Designing an antibody Fv against a Bacillaceae DUF2524 domain-containing protein

Target, whose residues are written without a prefix: MATRQSVENCLQQCEEVLRIASDEYTQGAKQEHYNDESYIEAQGLLQTAANEIETLVASGNLQQREQLKLMRNQIQQMQHNMIVLNR

Starting Fv, with heavy (H:) and light (L:) chains each numbered sequentially: VH: QVQLVESGGGSVQPGRSLRLSCEASGFTFSDYDMHWVRQPPGKGLEWVSSITDDRGVPAYADSVKGRFTISRDNARNSLYLQMNSLRLEDTAFYYCAKLGFGGGGESEKDSYWGQGTLVTVSS VL: QSVLTQPPSASGTPGQRVTISCSGSSSNLGFNRFYWYQQLPGTAPKLLIYRSSKRASGVPDRFSGSRSGTSASLAISGLRSEDEADYYCAAYVPFSKEPTVFGTGTKVTVL

Predicted starting complex, target first:
Amino acid sequence: MATRQSVENCLQQCEEVLRIASDEYTQGAKQEHYNDESYIEAQGLLQTAANEIETLVASGNLQQREQLKLMRNQIQQMQHNMIVLNR
Amino acid sequence: QVQLVESGGGSVQPGRSLRLSCEASGFTFSDYDMHWVRQPPGKGLEWVSSITDDRGVPAYADSVKGRFTISRDNARNSLYLQMNSLRLEDTAFYYCAKLGFGGGGESEKDSYWGQGTLVTVSS
Amino acid sequence: QSVLTQPPSASGTPGQRVTISCSGSSSNLGFNRFYWYQQLPGTAPKLLIYRSSKRASGVPDRFSGSRSGTSASLAISGLRSEDEADYYCAAYVPFSKEPTVFGTGTKVTVL
């Protein structure tokens, strides 16, 4: 059973990962001082976030599951964007 | 000019409490995660606690969990650490800091640290 | 819990290159982003390196950082007497019980 605090922690950390990934995506699109290592790190963080969402989504109440699924969609969209940009 | 000023340190006996404060200026305090980091005299840095900017989510090192409570007041540009049930091993300089973690872009390029406030726990 | 281990000391003569390791024991991706802090005697720490390899504002290019897996390295080329300080790696470990971890610290001595 997911607790309120565990879901809030997950959502907060996912938002931080999205900010990191969005910055790397933007830098990659502009090719300003591009660093493949940082880009790959951000992709790794997105996958960690996706995995954490999956551990919580099954045990949440209706409202918690809706929040987690919305975040999952944002994570998946950023993962897709970063793969398609591909350098 | 960025400034972080800690206060509330002092000498107390084991089992007692202290409340640390940190007053921030020169930057938009509410935009950043804030941290307490301690350093026992002559020893290394140890992360103690953090609180996020958006949801106000606290996190704690295992050594202080259940005894310390972090909080922030964005209207007053202030960070706090309530330290209960103090132990000898809590003796350290306590720094208020913005560490550069978690954000993208320009927010990661700098850290801000106060001067530290000394907490001494002794009989 | 996650631990970042550094050698307790390192030394060199002026002009030499000194390298400091920072080793994590976790196999997860949480040690992907490393930070390095310099602490001059009697002062608060200052950020040198963020995101494993990027220099903070005002940091000279003789400081460089790198990462390999769950390990990081700081290199100081052209060592100068003012580089004598304590150096700490740190990692942000998302989804960890303790999301912020400092390394054990390395005292650099200029001979």

All structures and outcomes here are predictions rather than measurements, and real binding may differ.

1. The first design swaps H:aspartate 33 to histidine, L:asparagine 28 to aspartate and L:phenylalanine 31 to histidine. Predicted affinity is higher, making this the current lead. In CDR-H1, H:Asp33 sits near the like-charged Glu16, whereas histidine hydrogen-bonds to that glutamate and rests against it. In CDR-L1, L:His31 picks up Gly44, while position 28 stays unengaged. Relief of charge repulsion is a plausible contributor, though the swaps are not tested separately.

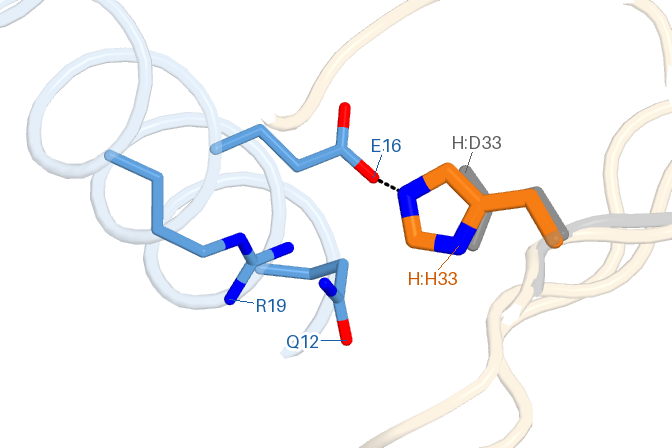
H:aspartate 33 (gray) to histidine (orange), with target residues Gln12, Glu16 and Arg19 in blue. The close-ups each come from a single predicted structure, whose polar contacts are dashed; a bond that most other predictions lack is treated as absent in the text.

2. Next come H:valine 57 to isoleucine, H:proline 58 to threonine and H:glycine 105 to proline. This is expected to be a much weaker binder and is dropped. In the current lead, H:Val57 of CDR-H2 lies against Asn9 and Gln12, H:Pro58 grazes Gln5, and H:Gly105 of CDR-H3 makes a backbone hydrogen bond to Asp23. Removing or adding proline could reshape either loop, but the variant cannot be placed reliably, so the cause remains open.

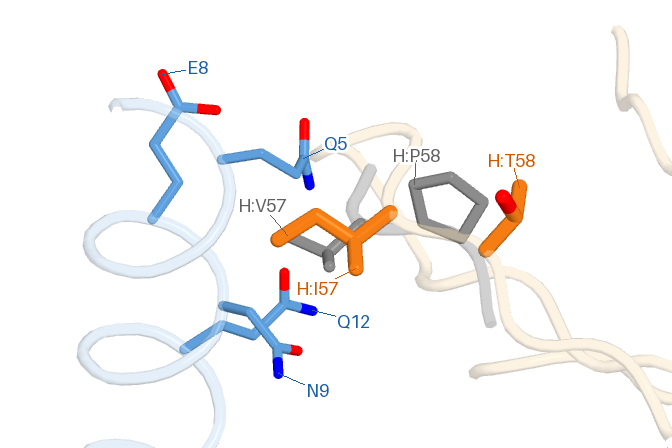
H:valine 57 to isoleucine and H:proline 58 to threonine, with Gln5, Glu8, Asn9 and Gln12.

3. This design combines H:arginine 55 to aspartate, L:arginine 51 to tyrosine and L:serine 53 to alanine. Predicted affinity is far lower, so design 1 stays. H:Arg55 forms salt bridges with Glu8 and Glu15 while lying along Leu11 and Gln12. In CDR-L2, L:Arg51 pairs with Asp23 and Glu24, and L:Ser53 has no regular partner. No dependable complex emerges, but losing both arginines and facing glutamates with an acid probably spoils the charge match.

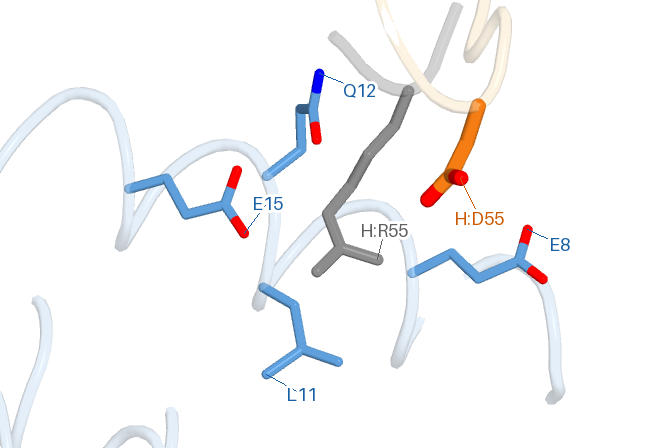
H:arginine 55 to aspartate, with Glu8, Leu11, Gln12 and Glu15.

4. The swaps are H:aspartate 53 to glycine, H:aspartate 54 to serine and L:serine 52 to proline. The set is computed to be favorable and becomes the current lead. H:Asp54 pairs with Arg19 but also sits close to Glu15; serine trades both for a hydrogen bond to Gln12. The other two positions make little contact before or after. Shedding negative charge beside this acidic helix may outweigh the lost salt bridge and several lost light-chain contacts.

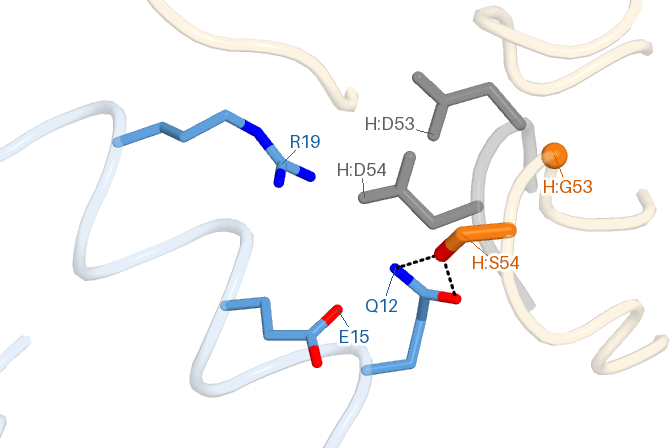
H:aspartate 54 to serine and H:aspartate 53 to glycine, with Gln12, Glu15 and Arg19.

5. Here the changes are H:valine 57 to isoleucine, H:glycine 104 to serine and H:lysine 109 to glutamate. Predicted affinity is lower, and design 4 remains. Isoleucine covers Glu8 and Asn9 just as valine does, H:Ser104 only brushes Arg19, and position 109 has no lasting contact either way. H:Thr52 loses its hydrogen bond to Gln12, and extra negative charge may suit this target poorly, but the swapped residues' contacts explain little.

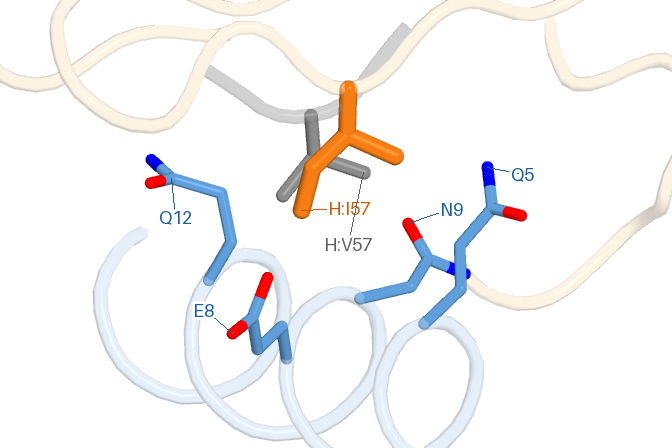
H:valine 57 to isoleucine, with Gln5, Glu8, Asn9 and Gln12.

6. With H:serine 54 to alanine, H:glycine 102 to methionine and L:arginine 51 to phenylalanine, the design is expected to be a weaker binder and is set aside. Alanine lacks the hydroxyl that bonds to Gln12. Phenylalanine gives up the Glu24 salt bridge and leans on Ser38 and Glu41, while methionine reaches Ile20. The added nonpolar contact apparently fails to repay the lost polar interactions.

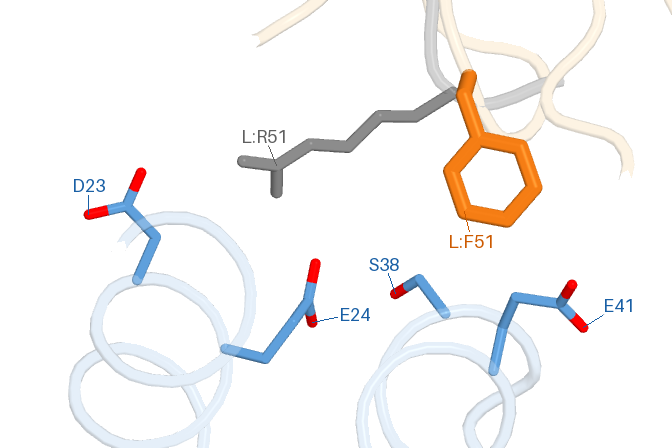
L:arginine 51 to phenylalanine, with Asp23, Glu24, Ser38 and Glu41.

7. This design takes H:glycine 105 to proline, L:serine 53 to asparagine and L:tyrosine 92 to arginine. It is expected to be a stronger binder and becomes the current lead. In CDR-L3, L:Tyr92 hydrogen-bonds to Gln13 and rests on Glu16; arginine instead offers Glu16 a salt bridge. L:Asn53 adds a hydrogen bond to Glu37, and H:Pro105 only skims Arg19. Better pairing with the target's acids probably helps, and this proline, also present in design 2, is tolerated here.

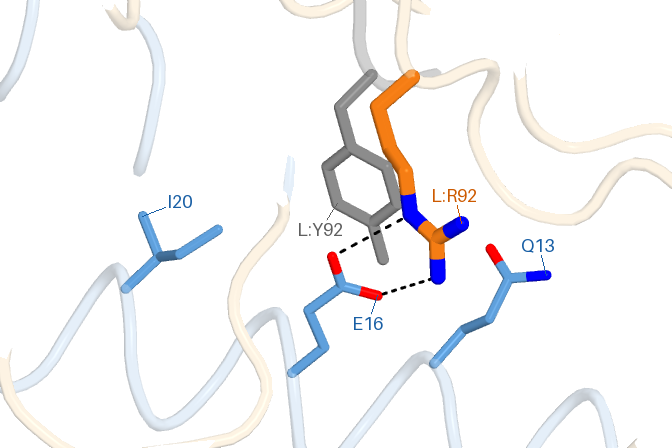
L:tyrosine 92 to arginine, with Gln13, Glu16 and Ile20.

8. Now the swaps are H:threonine 52 to glutamine, H:glycine 104 to aspartate and L:phenylalanine 95 to threonine. They are computed to be strongly unfavorable, leaving design 7 in place. There, H:Thr52 hydrogen-bonds to Gln12, H:Gly104 is peripheral, and L:Phe95 nestles among Cys10, Gln13, Cys14, Thr48, Ala49 and Glu52. Threonine is probably too small to replace a ring spanning two helical stretches, but without a trustworthy complex the other swaps cannot be excluded.

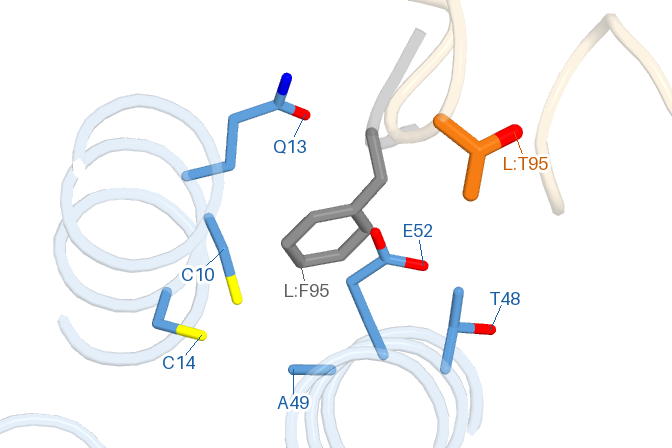
L:phenylalanine 95 to threonine, overlaid on the earlier pose, with Cys10, Gln13, Cys14, Thr48, Ala49 and Glu52.

9. The next set is H:glycine 53 to serine, H:valine 57 to isoleucine and L:asparagine 32 to alanine. Predicted affinity is higher, giving a new current lead. H:Ile57 keeps Glu8 and Asn9 and extends to Gln12, while the other two residues make only glancing contact. Elsewhere, L:Pro94 gains Leu45 and L:Arg51 loses Glu41. Closer packing may help, although the same isoleucine appears in designs 2 and 5, so its value alone is unclear.

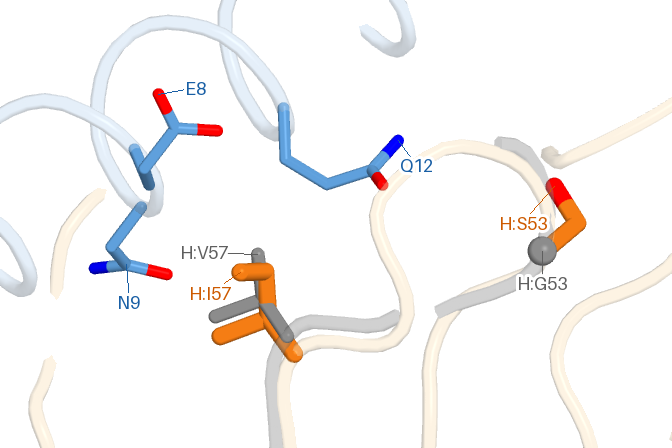
H:valine 57 to isoleucine and H:glycine 53 to serine, with Glu8, Asn9 and Gln12.

10. Swapping L:alanine 32 to serine, L:arginine 51 to lysine and L:proline 94 to valine gives lower predicted affinity, so design 9 stays. Lysine preserves the Glu24 salt bridge but rests on Ser38 instead of Ile20 and Glu24. Valine still meets Leu45, and position 32 remains marginal. The salt bridges from L:Arg33 to Glu16 and L:Lys54 to Glu24 also disappear. Arginine's shape may therefore matter at L:51, along with its charge.

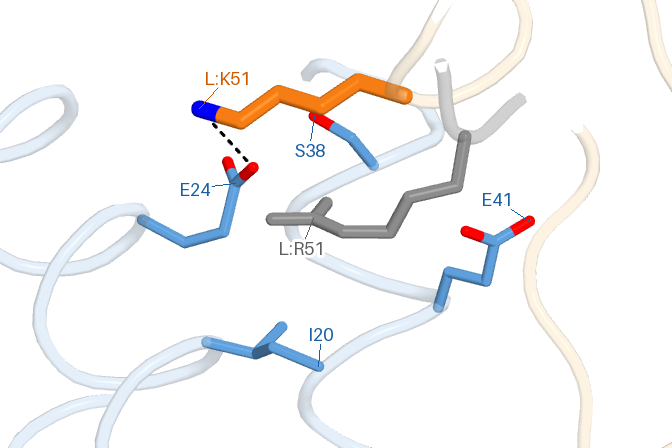
L:arginine 51 to lysine, with Ile20, Glu24, Ser38 and Glu41.

11. This design brings H:glycine 104 to serine, L:arginine 51 to tyrosine and L:arginine 92 to serine. It is expected to be a far weaker binder and is not kept. Tyrosine still touches Ile20 but cannot form the Glu24 salt bridge, and the short L:Ser92 no longer reaches Glu16. Position 104 just grazes Arg19 either way. Removing two positive partners from the same acidic helix is the likeliest explanation.

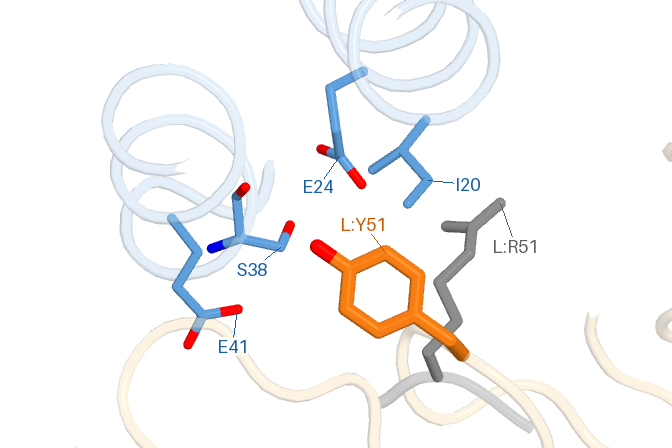
L:arginine 51 to tyrosine, with the old binder overlaid on the new pose, beside Ile20, Glu24, Ser38 and Glu41.

12. Here the swaps are H:arginine 55 to lysine, H:glycine 104 to arginine and L:lysine 54 to serine. Predicted affinity is much lower, and the current lead holds. Despite its charge, H:Lys55 keeps none of arginine's contacts with Glu8, Leu11, Gln12 and Glu15. L:Ser54 loses lysine's bonds to Glu24 and Ser38, and H:Arg104 hardly reaches Arg19. Positive charge seems useful where it can pair, and arginine's broad guanidinium group may be better at bridging two glutamates.

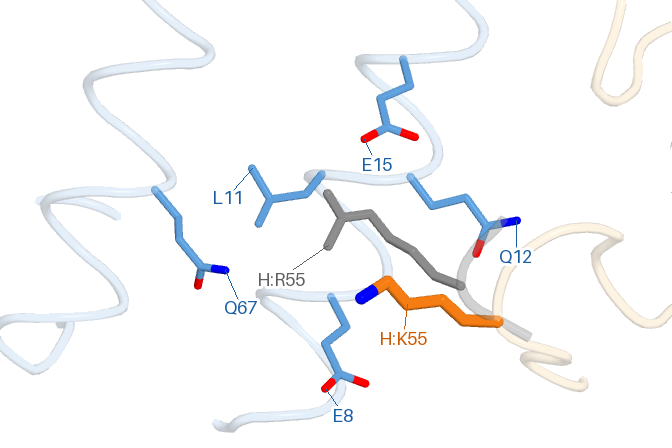
H:arginine 55 to lysine, with Glu8, Leu11, Gln12, Glu15 and Gln67.

13. The combination of L:histidine 31 to asparagine, L:proline 94 to histidine and L:serine 96 to histidine is computed to be very unfavorable and is dropped. In the current lead, L:Pro94 sits against Leu45, while L:His31 and L:Ser96 only brush the target. Bulky histidines on both sides of L:Phe95 might unseat its ring, but the variant's placement is too uncertain to tell.

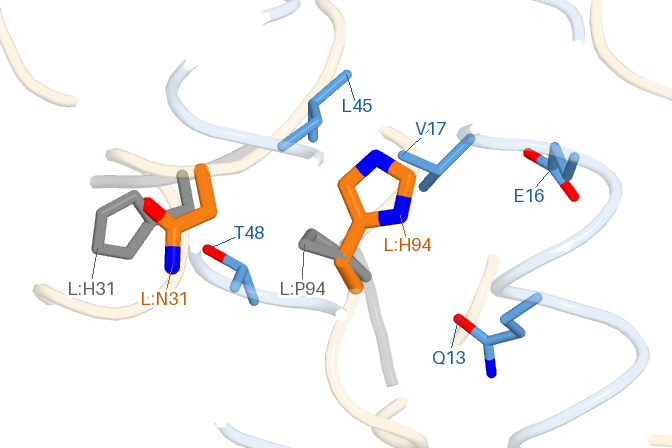
L:proline 94 to histidine and L:histidine 31 to asparagine, overlaid on the earlier pose, with Gln13, Glu16, Val17, Leu45 and Thr48.

14. Next are H:phenylalanine 101 to tryptophan, L:arginine 33 to threonine and L:asparagine 53 to arginine. Predicted affinity is far lower, so none carries forward. L:Thr33 keeps Leu45 but loses Ile20 and the Glu16 salt bridge. L:Arg53 exchanges hydrogen bonds to Asn35 and Glu37 for a Glu37 salt bridge, while neighboring L:Pro52 loses its packing. Tryptophan gains contact with Glu16. These gains apparently cannot offset the disrupted light-chain contacts.

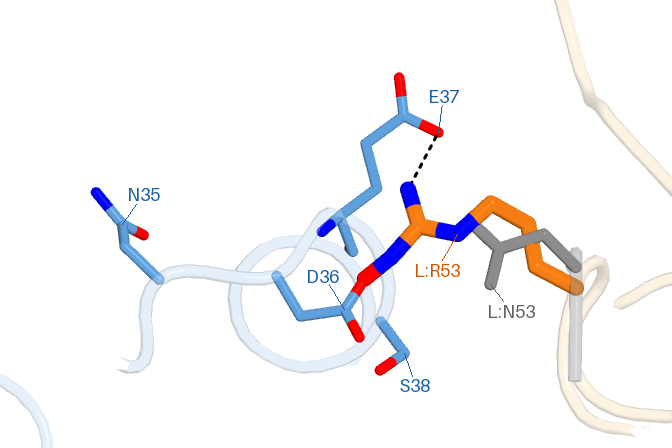
L:asparagine 53 to arginine, with Asn35, Asp36, Glu37 and Ser38.

15. This design swaps L:leucine 29 to threonine, L:histidine 31 to valine and L:lysine 54 to glutamine. It is expected to be a weaker binder than the current lead. Valine settles against Gly44 and Leu45, and position 29 stays unengaged, but glutamine loses lysine's links to Glu24 and Ser38. L:Arg33 also leaves Glu16 for Glu24 and Glu41. As in design 12, losing L:Lys54 may contribute.

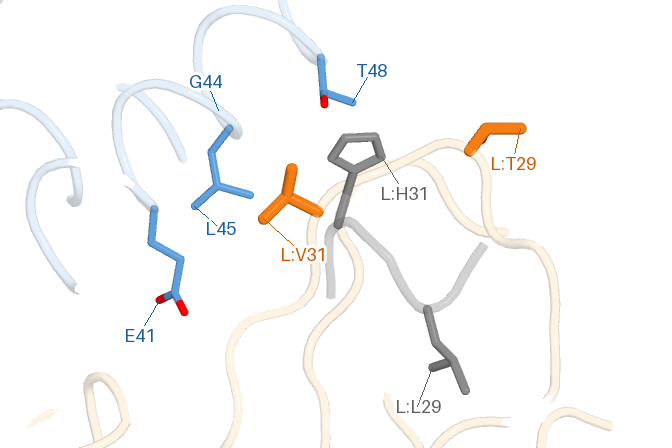
L:histidine 31 to valine and L:leucine 29 to threonine, with Glu41, Gly44, Leu45 and Thr48.

Design 9 is the best overall, accumulating the swaps from designs 1, 4, 7 and 9. Its predicted affinity is much higher than that of the starting Fv, and its interface is modelled with moderate confidence.

Its sequence: VH: QVQLVESGGGSVQPGRSLRLSCEASGFTFSDYHMHWVRQPPGKGLEWVSSITSSRGIPAYADSVKGRFTISRDNARNSLYLQMNSLRLEDTAFYYCAKLGFGGGPESEKDSYWGQGTLVTVSS VL: QSVLTQPPSASGTPGQRVTISCSGSSSDLGHARFYWYQQLPGTAPKLLIYRPNKRASGVPDRFSGSRSGTSASLAISGLRSEDEADYYCAARVPFSKEPTVFGTGTKVTVL

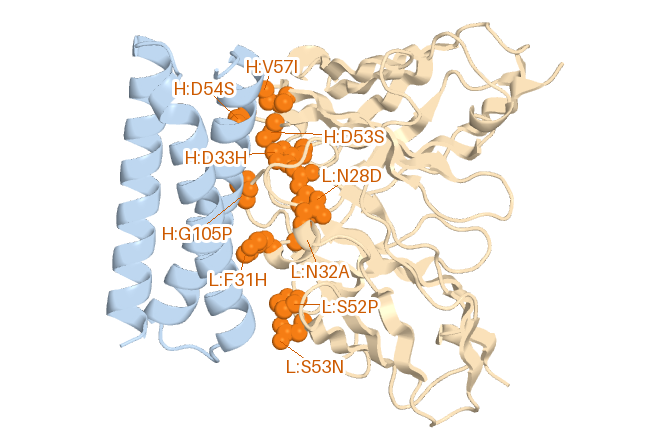
The final complex, with the target pale blue, the binder pale orange and side chains that differ from the start as orange spheres.

Because every swap comes with others, preferences at single positions are inferences. The predictions chiefly favor positive side chains placed against the target's helical glutamates: H:Arg55 at Glu8 and Glu15, L:Arg33 and L:Arg92 at Glu16, and L:Arg51 and L:Lys54 at Glu24. The framework residue L:Arg67, never varied, pairs with Glu41.

They also favor a large aromatic ring at L:95, with L:Pro94 beside it on Leu45, and a branched nonpolar residue at H:57. Neutral hydrogen-bonding residues complete the site: H:His33 for Glu16, H:Thr52 and H:Ser54 for Gln12, and L:Asn53 for Asn35 and Glu37.

The predictions argue against acids at H:33, H:54 or H:55, against shrinking L:Phe95 or crowding its neighbors, and against trading the salt bridge at L:51 for aromatic packing. Even lysine appears a poor substitute at H:55 and L:51, where arginine both pairs with glutamate and lies against the helix.